Engineer: The target is TusB, a sulfurtransferase complex subunit from Methanobacterium: MNIAFLVTKTPQEVSFKNFVQILKLYSDEHQIHLYLIGNGVYASVPGHDYTSLIAQDGTNLRISAFSGDLKARSISSSRMISSVEIFDNYDELVVDLMEKTDQVFSF

The starting binder is an antibody Fv: VH: EVQLVESGGGLVQPDGSLRLSCAVSGYTFTSKDRMNWIRQTPGKGLEWVASVNIEGWAQYNPSVKGRITISRDGSKNTFYLQMNSLRAEDTAVYYCAKRKSRLIPPRFDVWGQGTLVTVSS VL: DIQLTQSPSSLSASVGDRVTITCRASKSLLGKKYSDLNWYQQKPGRAPKLLIYAASTLQSGVPSRFSGSGSGTHFTLTISSLQPEDFATYYCQQDWRLPWTFGQGTKVEIK

Modelled complex:
């Protein structure tokens, strides 16, 4: 299945820990697209407990962060984990959810 | 008709700098578009270098991070690739290419003709 | 990074031949409806030209003798009846994960 995770919380929040637990249940058997939006964009910056999960190579995990939320928090692209893609509008997210995604989790 | 035209290539000394331009005609970039630079060498083939949106949000191939900056003029129809501390391995044909980032599935649908950068002492 | 390996690296063929080129990804590119794999044609001294996107979707203006298939890690480009203008180098390219990567190319030459 293709599964989308909408992550709105920082790596330091309990909801993020819950997201990681659910992600681990699905990541070996499914294609995962992780959308970092709102405060979730902080997960794109290295130095938190889940940095290696985000930065890992060779997984079925695709990761995107919203440029509007990055700009609002003064996170430049040079500070980001290199595997994190930037998307520029919510229309891209909506199209992906409607056309490519079988199941959505929100945190 | 969308056209992309690169310019600014040429011969440059090692550790030198060069700025490439990509002029866009027949299309006005919006907040939903990204411009990309892709380079081609005989040894490494085609390599994605960088992308930028009209607000200046850029991403880079790790292989060029710290030496290359992609940017946009305030005109919204011209994009630049600033290359610093140039090395022999940067010798390539540099293309600008438009990526369909608003629509699934993604692809590089329009390319310029390319501009040659030669780094030699 | 996701590596793309094409086979063969080069081939010789005659006009009218069926040509098949393969692309193998080091990681799965499987999507719900399609895989994020594209094919480009490049003639000497020219920029790459998009032929196929989403593994099997023909770009507007591309002749129907070109077709793509495959999913996951194994993809093919087929030219059903090779024409003189099809002698070129062909590249696969993945849009699954940054950095975007290209296959090493397959050169199709006249026999």
């Amino acid at each position: 299945m293709n599964i989308a995770f909408l992550v709105t919380k920082t790596p330091q929040e309990v909801s993020f820990k819950n997201f990681v637990q659910i992600l681990k249940l699905y990541s070996d058997e499914h294609q995962i697209h992780l959308y970092l939006i709102g405060n979730g964009v902080y997960a794109s910056v290295p130095g938190h407990d889940y940095t290696s999960l985000i930065a890992q190579d060779g997984t079925n995990l695709r990761i995107s962060a919203f440029s509007g939320d990055l700009k609002a928090r003064s996170i430049s692209s040079s500070r980001m984990i290199s595997s994190v893609e930037i998307f520029d509008n919510y229309d891209e997210l909506v199209v992906d959810l409607m056309e490519k995604t079988d199941q959505v989790f929100s945190f | 008709e969308v056209q992309l035209v690169e310019s600014g290539g040429g011969l440059v000394q090692p550790d030198g700098s060069l700025r490439l331009s990509c002029a866009v005609s027949g299309y006005t970039f919006t907040s939903k578009d990204r411009m990309n630079w892709i380079r081609q060498t005989p040894g490494k083939g085609l390599e994605w270098v960088a992308s930028v949106n009209i607000e200046g949000w850029a991403q880079y191939n790790p292989s060029v991070k710290g030496r290359i900056t992609i940017s946009r003029d305030g005109s919204k129809n011209t994009f630049y690739l600033q290359m610093n501390s140039l090395r022999a391995e940067d010798t390539a044909v540099y293309y600008c290419a438009k990526r369909k980032s608003r629509l699934i599935p993604p692809r590089f649908d329009v390319w310029g003709q390319g501009t040659l950068v030669t780094v030699s002492s | 990074d996701i590596q793309l390996t094409q086979s063969p690296s080069s081939l010789s063929a005659s006009v009218g031949d069926r040509v098949t080129i393969t692309c193998r990804a080091s990681k799965s590119l499987l999507g719900k409806k399609y895989s994020d794999l594209n094919w480009y044609q490049q003639k000497p001294g020219r920029a790459p030209k998009l032929l196929i996107y989403a593994a099997s979707t023909l770009q507007s203006g591309v002749p129907s003798r070109f077709s793509g298939s495959g999913s996951g890690t194994h993809f093919t480009l087929t030219i059903s009846s090779l024409q003189p203008e099809d002698f070129a180098t062909y590249y696969c390219q993945q849009d699954w994960r940054l950095p975007w990567t290209f296959g090493q190319g397959t050169k199709v030459e006249i026999k």

Where do they meet?

Analyst: The complexes are computed models, so structures and binding outcomes alike are predictions, not measurements. H: and L: mark the binder's heavy and light chains, unprefixed residues are the target's, and numbering is sequential along each chain. CDR-H1 reaches loop residue D88, while CDR-H2 covers helical S67, K71 and S77. CDR-L3 meets strand residues R62 and E85, and CDR-L1 lies against E99 and K100.

Engineer: H:R34 forms a salt bridge with D88, and L:K32 contacts E99, K100 and the T101 backbone. Is binding impaired by H:R34N with L:K32Q?

Analyst: Yes, predicted binding is severely impaired. No reliable pose emerges, so I can only suspect the loss of positive charges beside acidic residues.

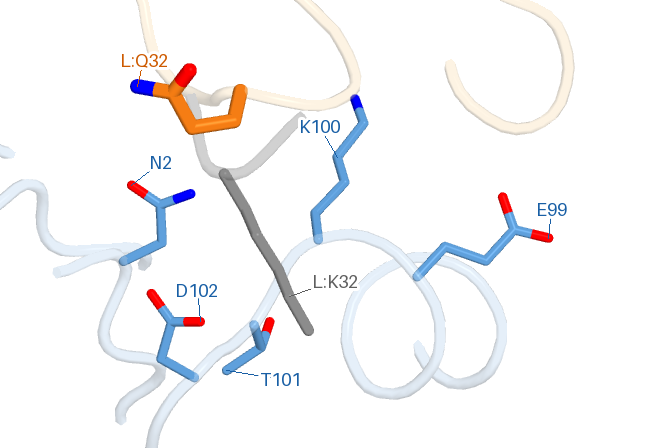
L:K32Q near E99, K100 and T101, with the old side chain gray, the new one orange and target residues blue. The close-ups each come from a single predicted structure, whose polar contacts are dashed; only those that persist from model to model count as bonds in the text.

Engineer: Assess whether H:K32E, L:S28L, L:K33R and L:D36Q damage binding. H:K32 has no steady partner, L:S28 grazes Q31, L:K33 rests against E99, and L:D36 pairs with K100.

Analyst: They do; predicted binding suffers greatly. The pose is uncertain, though neutralizing K100's partner may contribute.

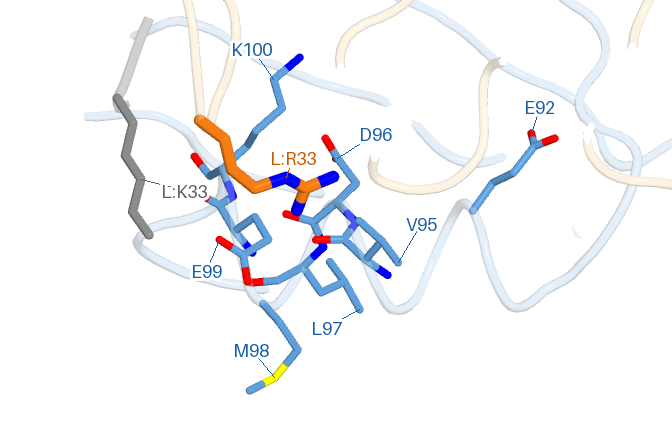
L:K33R near E99 and K100, overlaid on the parent's pose.

Engineer: H:Q59 hydrogen-bonds to the V84 and I86 backbones, and L:K32 to that of T101. Do H:Q59I and L:K32S make a better or worse binder?

Analyst: Neither; it stays comparable in the prediction. The pose shifts, with isoleucine against S77 and serine brushing R62. New CDR-H2 hydrogen bonds to S67, K71 and I75 may offset losses that include the K100 salt bridge. The parent sequence stays.

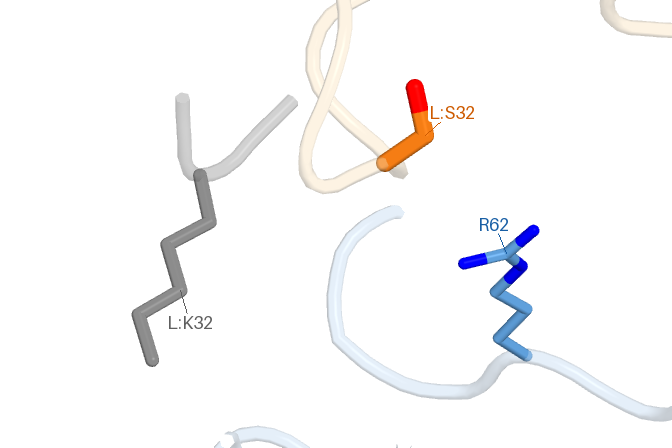
L:K32S near R62, with the parent overlaid on the new pose.

Engineer: H:A58 bonds to S77 and H:Q59 to V84 and I86, while H:Y60 has no steady contact and L:R97 skims T59 and L61. Does the H:A58Y, H:Q59K, H:Y60H, L:R97H variant bind less well?

Analyst: Yes, less well, as modelled. Tyrosine keeps the S77 bond, lysine bonds to the I81, S82 and V84 backbones, and neither histidine engages much. These contacts don't explain the decline.

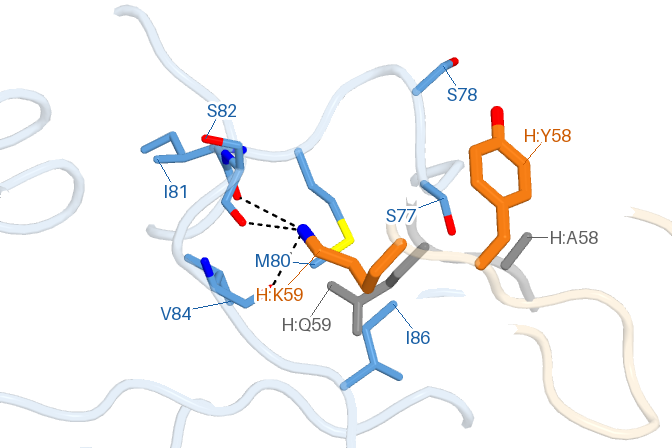
H:Q59K and H:A58Y near S77, I81, S82 and V84.

Engineer: L:G31 grazes N2, L:D36 pairs with K100, and L:R97 skims the T59 loop. Say whether L:G31S, L:D36G and L:R97M hurt or help.

Analyst: They hurt predicted binding, leaving no dependable pose. Removing the aspartate is again a suspect, but it isn't isolated.

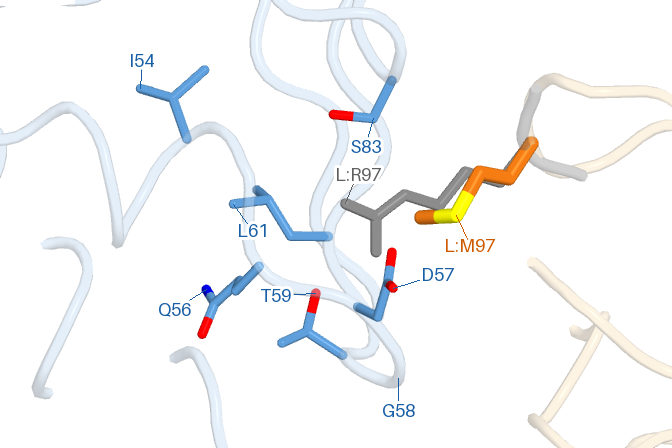
L:R97M near D57, T59 and L61, overlaid on the parent's pose.

Engineer: H:S31 lightly touches D88 and N89, H:K32 lacks a partner, and L:L30 grazes N2. Is binding impaired by H:S31N, H:K32Y and L:L30K?

Analyst: Not at all; predicted binding is greatly enhanced. H:Y32 lies against N89 and hydrogen-bonds to D91, while the H:N31 and L:K30 backbones bond to N89 and N2, respectively. Securing both loosely attached loops probably helps. All three replacements enter the parent sequence.

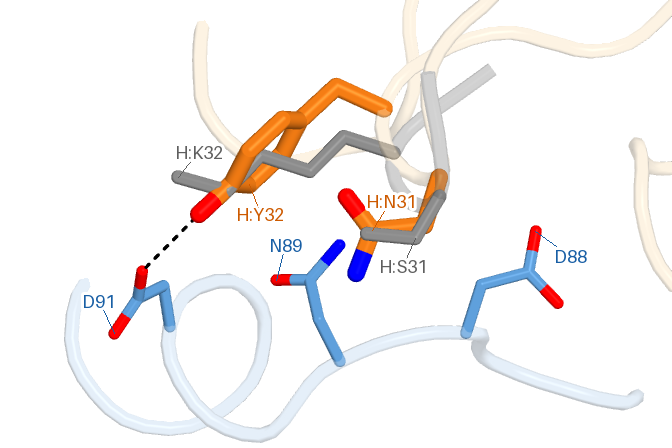
H:S31N and H:K32Y beside D88, N89 and D91.

Engineer: Now H:A58 brushes S77, L:K30 bonds to N2, and L:R97 bonds to the T59 and L61 backbones. Assess whether H:A58Y, L:K30S and L:R97E damage binding.

Analyst: They do; modelled binding suffers. Tyrosine contacts S77 and S78, but those light-chain bonds disappear. Glutamate cannot donate hydrogen bonds to backbone carbonyls as arginine does, which may matter.

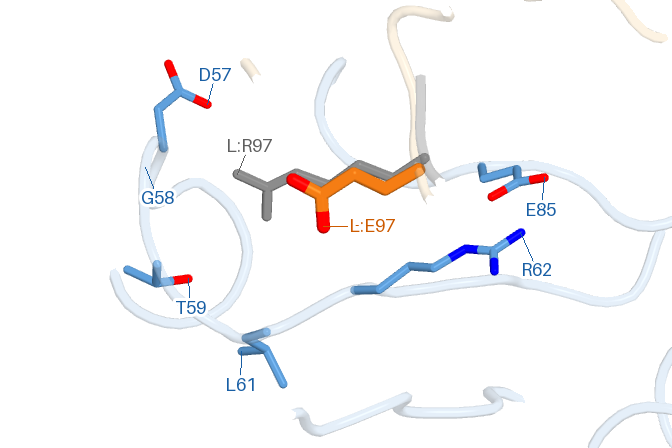
L:R97E near T59, L61 and R62.

Engineer: H:Q59 rests on I86, H:R102 pairs with E92, H:L103 grazes V95, and L:G31 skims K100. Does the H:Q59R, H:R102Q, H:L103V, L:G31K variant bind less well?

Analyst: Yes, far less well, by prediction. H:R59 bonds to V84, H:V103 meets V95, and L:K31 meets K100. Losing the E92 salt bridge and CDR-L1's backbone bonds to E99 and K100 plausibly outweighs that.

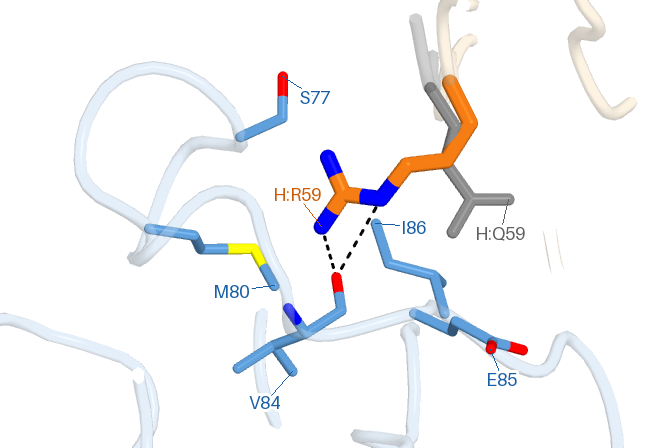
H:Q59R near V84, E85 and I86.

Engineer: H:S101 sits against E92, and L:G31 skims N2, E99 and K100. Say whether H:S101R and L:G31I hurt or help.

Analyst: They hurt predicted binding badly. Arginine finds no steady partner despite the nearby acid. Isoleucine contacts K100, but the backbone bonds to E99 and K100 vanish again, suggesting that bulk at L:31 disturbs the loop.

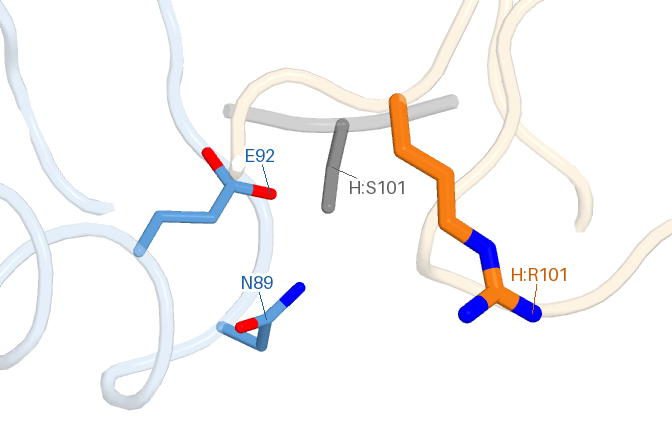
H:S101R near N89 and E92.

Engineer: L:S28 bonds to Q31, L:K32 to the E99 and K100 backbones, and L:R97 to T59 and L61. Do L:S28M, L:K32E and L:R97F make a better or worse binder?

Analyst: A much worse one, as computed. Methionine touches Q31, phenylalanine lies on N60 and R62, and glutamate disengages. Nonpolar contact seems a poor substitute for those hydrogen bonds.

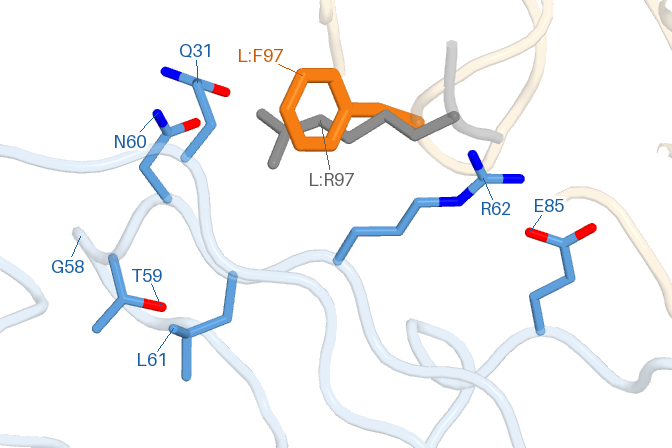
L:R97F near T59, N60, L61 and R62.

Engineer: H:R34 pairs with D88 and H:R102 with E92; L:K30 bonds to N2, and L:W100 grazes R62 and E85. Is binding impaired by H:R34Y, H:R102L, L:K30S and L:W100F?

Analyst: Yes, it's predicted to be impaired. Serine keeps the N2 bond and phenylalanine makes no steady contact. Both salt bridges disappear, which is the likeliest cost.

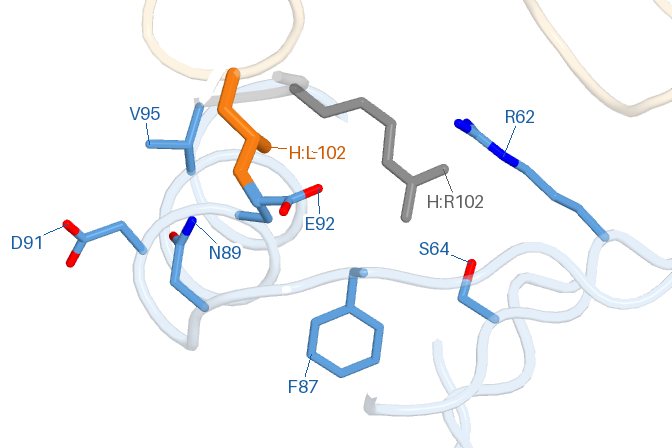
H:R102L near D91, E92 and V95.

Engineer: The L:S28 and L:K30 backbones bond to Q31 and N2, and L:Y34 leans on K100. Assess whether L:S28P, L:K30W and L:Y34G damage binding.

Analyst: They do; expected binding suffers heavily. Proline and tryptophan settle near T59, glycine loses K100, and the backbone bonds to E99 and K100 go. CDR-L1 probably no longer fits its site.

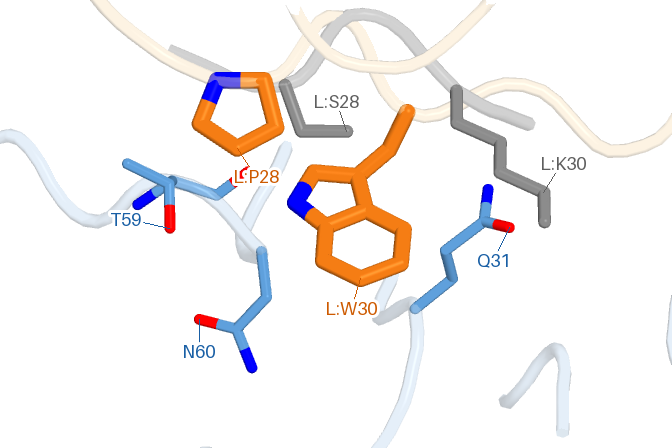
L:K30W and L:S28P near Q31, T59 and N60, with the parent overlaid on the new pose.

Engineer: H:R34 and H:R102 hold their salt bridges, L:K27 skims G58 through N60, and L:L98 contacts E85. Do H:R34I, H:R102P, L:K27T and L:L98F make a better or worse binder?

Analyst: A far worse one in the prediction. Isoleucine only grazes D88, proline meets D91 and E92, threonine bonds to N60, and phenylalanine stays on E85. Again, the acidic patch seems to need positive partners.

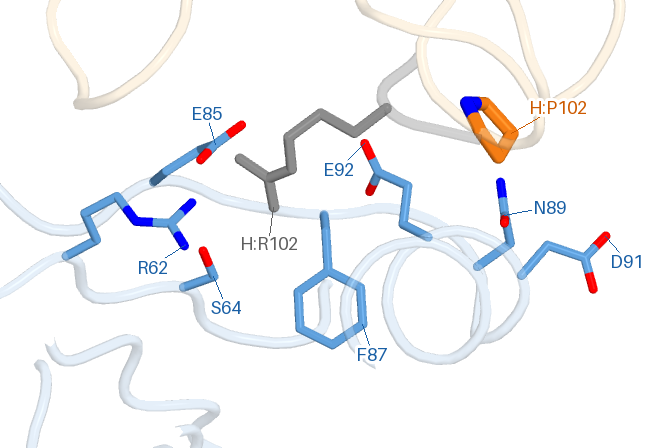
H:R102P near E85, D91 and E92.

Engineer: H:R34 pairs with D88, and H:L103 just reaches V95. Does the H:R34K, H:L103V variant bind less well than the parent sequence?

Analyst: No, it's predicted to bind better, and both replacements are carried forward. Lysine trades the salt bridge for a bond to the I86 backbone, so the charge may matter more than that pairing. Valine nestles against D91 and E92. It also appeared in an earlier losing variant, and neither replacement earns sole credit.

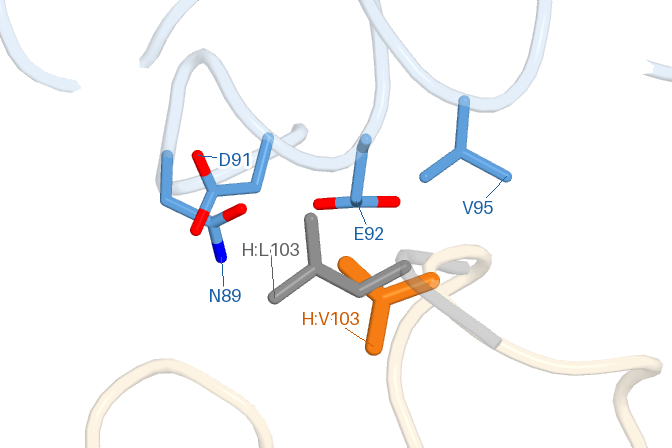
H:L103V near D91, E92 and V95.

Engineer: H:Y32 contacts N89 and D91, H:W57 spreads from S67 to S77 and I86, and H:I104 and H:P105 lack steady contacts. Say whether H:Y32F, H:W57L, H:I104T and H:P105K hurt or help.

Analyst: They help predicted binding, and all join the parent sequence. Phenylalanine keeps N89, leucine keeps S67 and I86, threonine stays free, and lysine brushes E99. H:N31 gains contact with D88, and H:R102 leaves like-charged K100, possibly easing repulsion. The replaced residues' own contacts don't explain the gain.

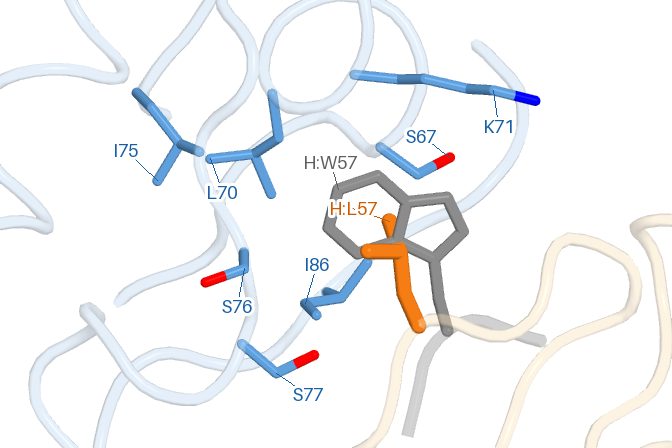
H:W57L near S67, K71 and I86.

Engineer: H:E55 now pairs with K71, H:Q59 bonds to I86, L:K27 bonds to G58, and L:G31 grazes N2 and K100. Is binding impaired by H:E55P, H:Q59G, L:K27R and L:G31D?

Analyst: Yes, sharply, by prediction, with no trustworthy pose. Proline and glycine remove polar side chains and may also distort CDR-H2.

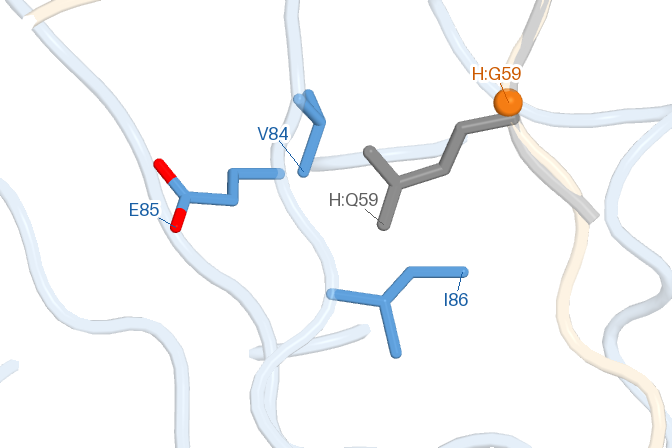
H:Q59G near V84, E85 and I86, overlaid on the parent's pose.

Engineer: H:R102 now pairs with E85, H:V103 touches D91 and E92, and L:W96 covers Q31 and N60 through R62. Assess whether H:R102G, H:V103L and L:W96D damage binding.

Analyst: They do; computed binding suffers greatly. Glycine's backbone bonds to E92, leucine reaches Y35, F87 and L93, and aspartate keeps only the backbone bond to R62. The lost salt bridge and aromatic surface probably both count.

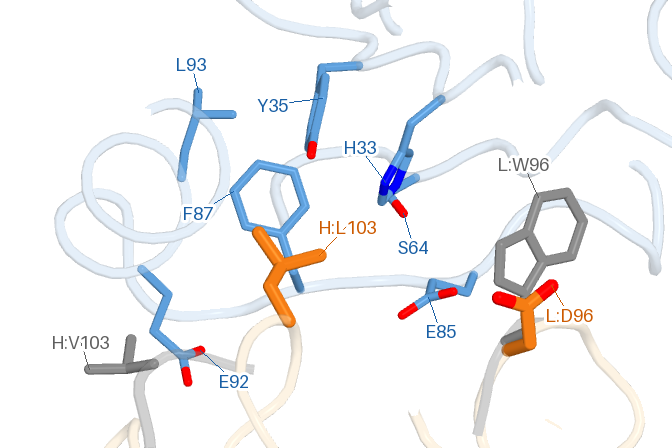
H:V103L and L:W96D with H33, Y35, F87 and E92, the parent overlaid on the new pose.

Engineer: L:K30 bonds to N2 and Q31, L:Y34 leans on K100, L:D36 pairs with R62 and K100, and L:L98 touches E85. Does the L:K30Y, L:Y34R, L:D36E, L:L98G variant bind less well?

Analyst: Yes, far less well, as modelled. Tyrosine keeps N2, arginine pairs with E99, and glycine's backbone bonds to E85. However, glutamate bridges only to K100, and H:R102 loses E85, suggesting a disrupted charge network.

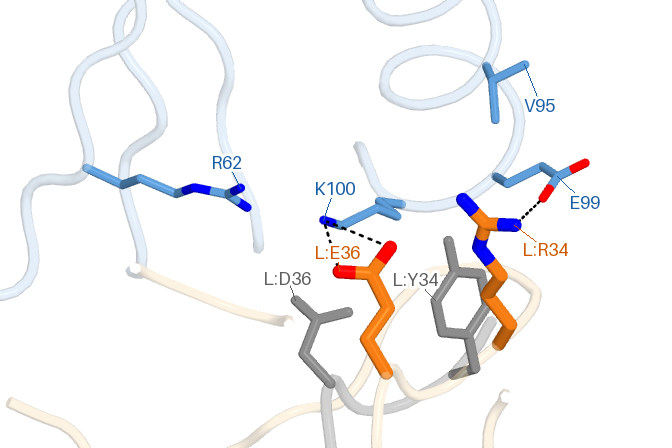
L:Y34R and L:D36E near R62, E99 and K100.

Engineer: Which design is best overall?

Analyst: The one carrying H:S31N, H:K32F, H:R34K, H:W57L, H:L103V, H:I104T, H:P105K and L:L30K: VH: EVQLVESGGGLVQPDGSLRLSCAVSGYTFTNFDKMNWIRQTPGKGLEWVASVNIEGLAQYNPSVKGRITISRDGSKNTFYLQMNSLRAEDTAVYYCAKRKSRVTKPRFDVWGQGTLVTVSS VL: DIQLTQSPSSLSASVGDRVTITCRASKSLKGKKYSDLNWYQQKPGRAPKLLIYAASTLQSGVPSRFSGSGSGTHFTLTISSLQPEDFATYYCQQDWRLPWTFGQGTKVEIK

It is predicted to bind far better than the start, with a confidently modelled interface.

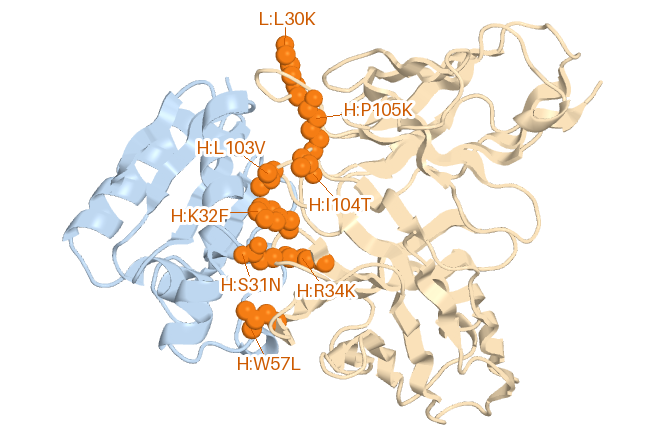
The final complex, with the target pale blue, the binder pale orange and side chains that differ from the start as orange spheres.

Engineer: What does this target want from a binder?

Analyst: Replacements came in groups, so individual preferences are inferences. Along E85 through E92, the predictions favor positive side chains at H:34 and H:102, asparagine at H:31, an aromatic ring at H:32, and compact residues at H:101 and H:103. Leucine suffices at H:57, with H:E55 pairing with K71 nearby.

In the light chain, they favor lysine at L:30, glycine at L:31, tyrosine at L:34 and aspartate at L:36, with the CDR-L1 backbone bonded to N2, E99 and K100. Around T59 through R62, they favor a broad aromatic at L:96 and arginine's hydrogen bonds at L:97.

They disfavor neutralizing H:34 or H:102, enlarging L:31, and trading the light chain's hydrogen bonds for nonpolar bulk.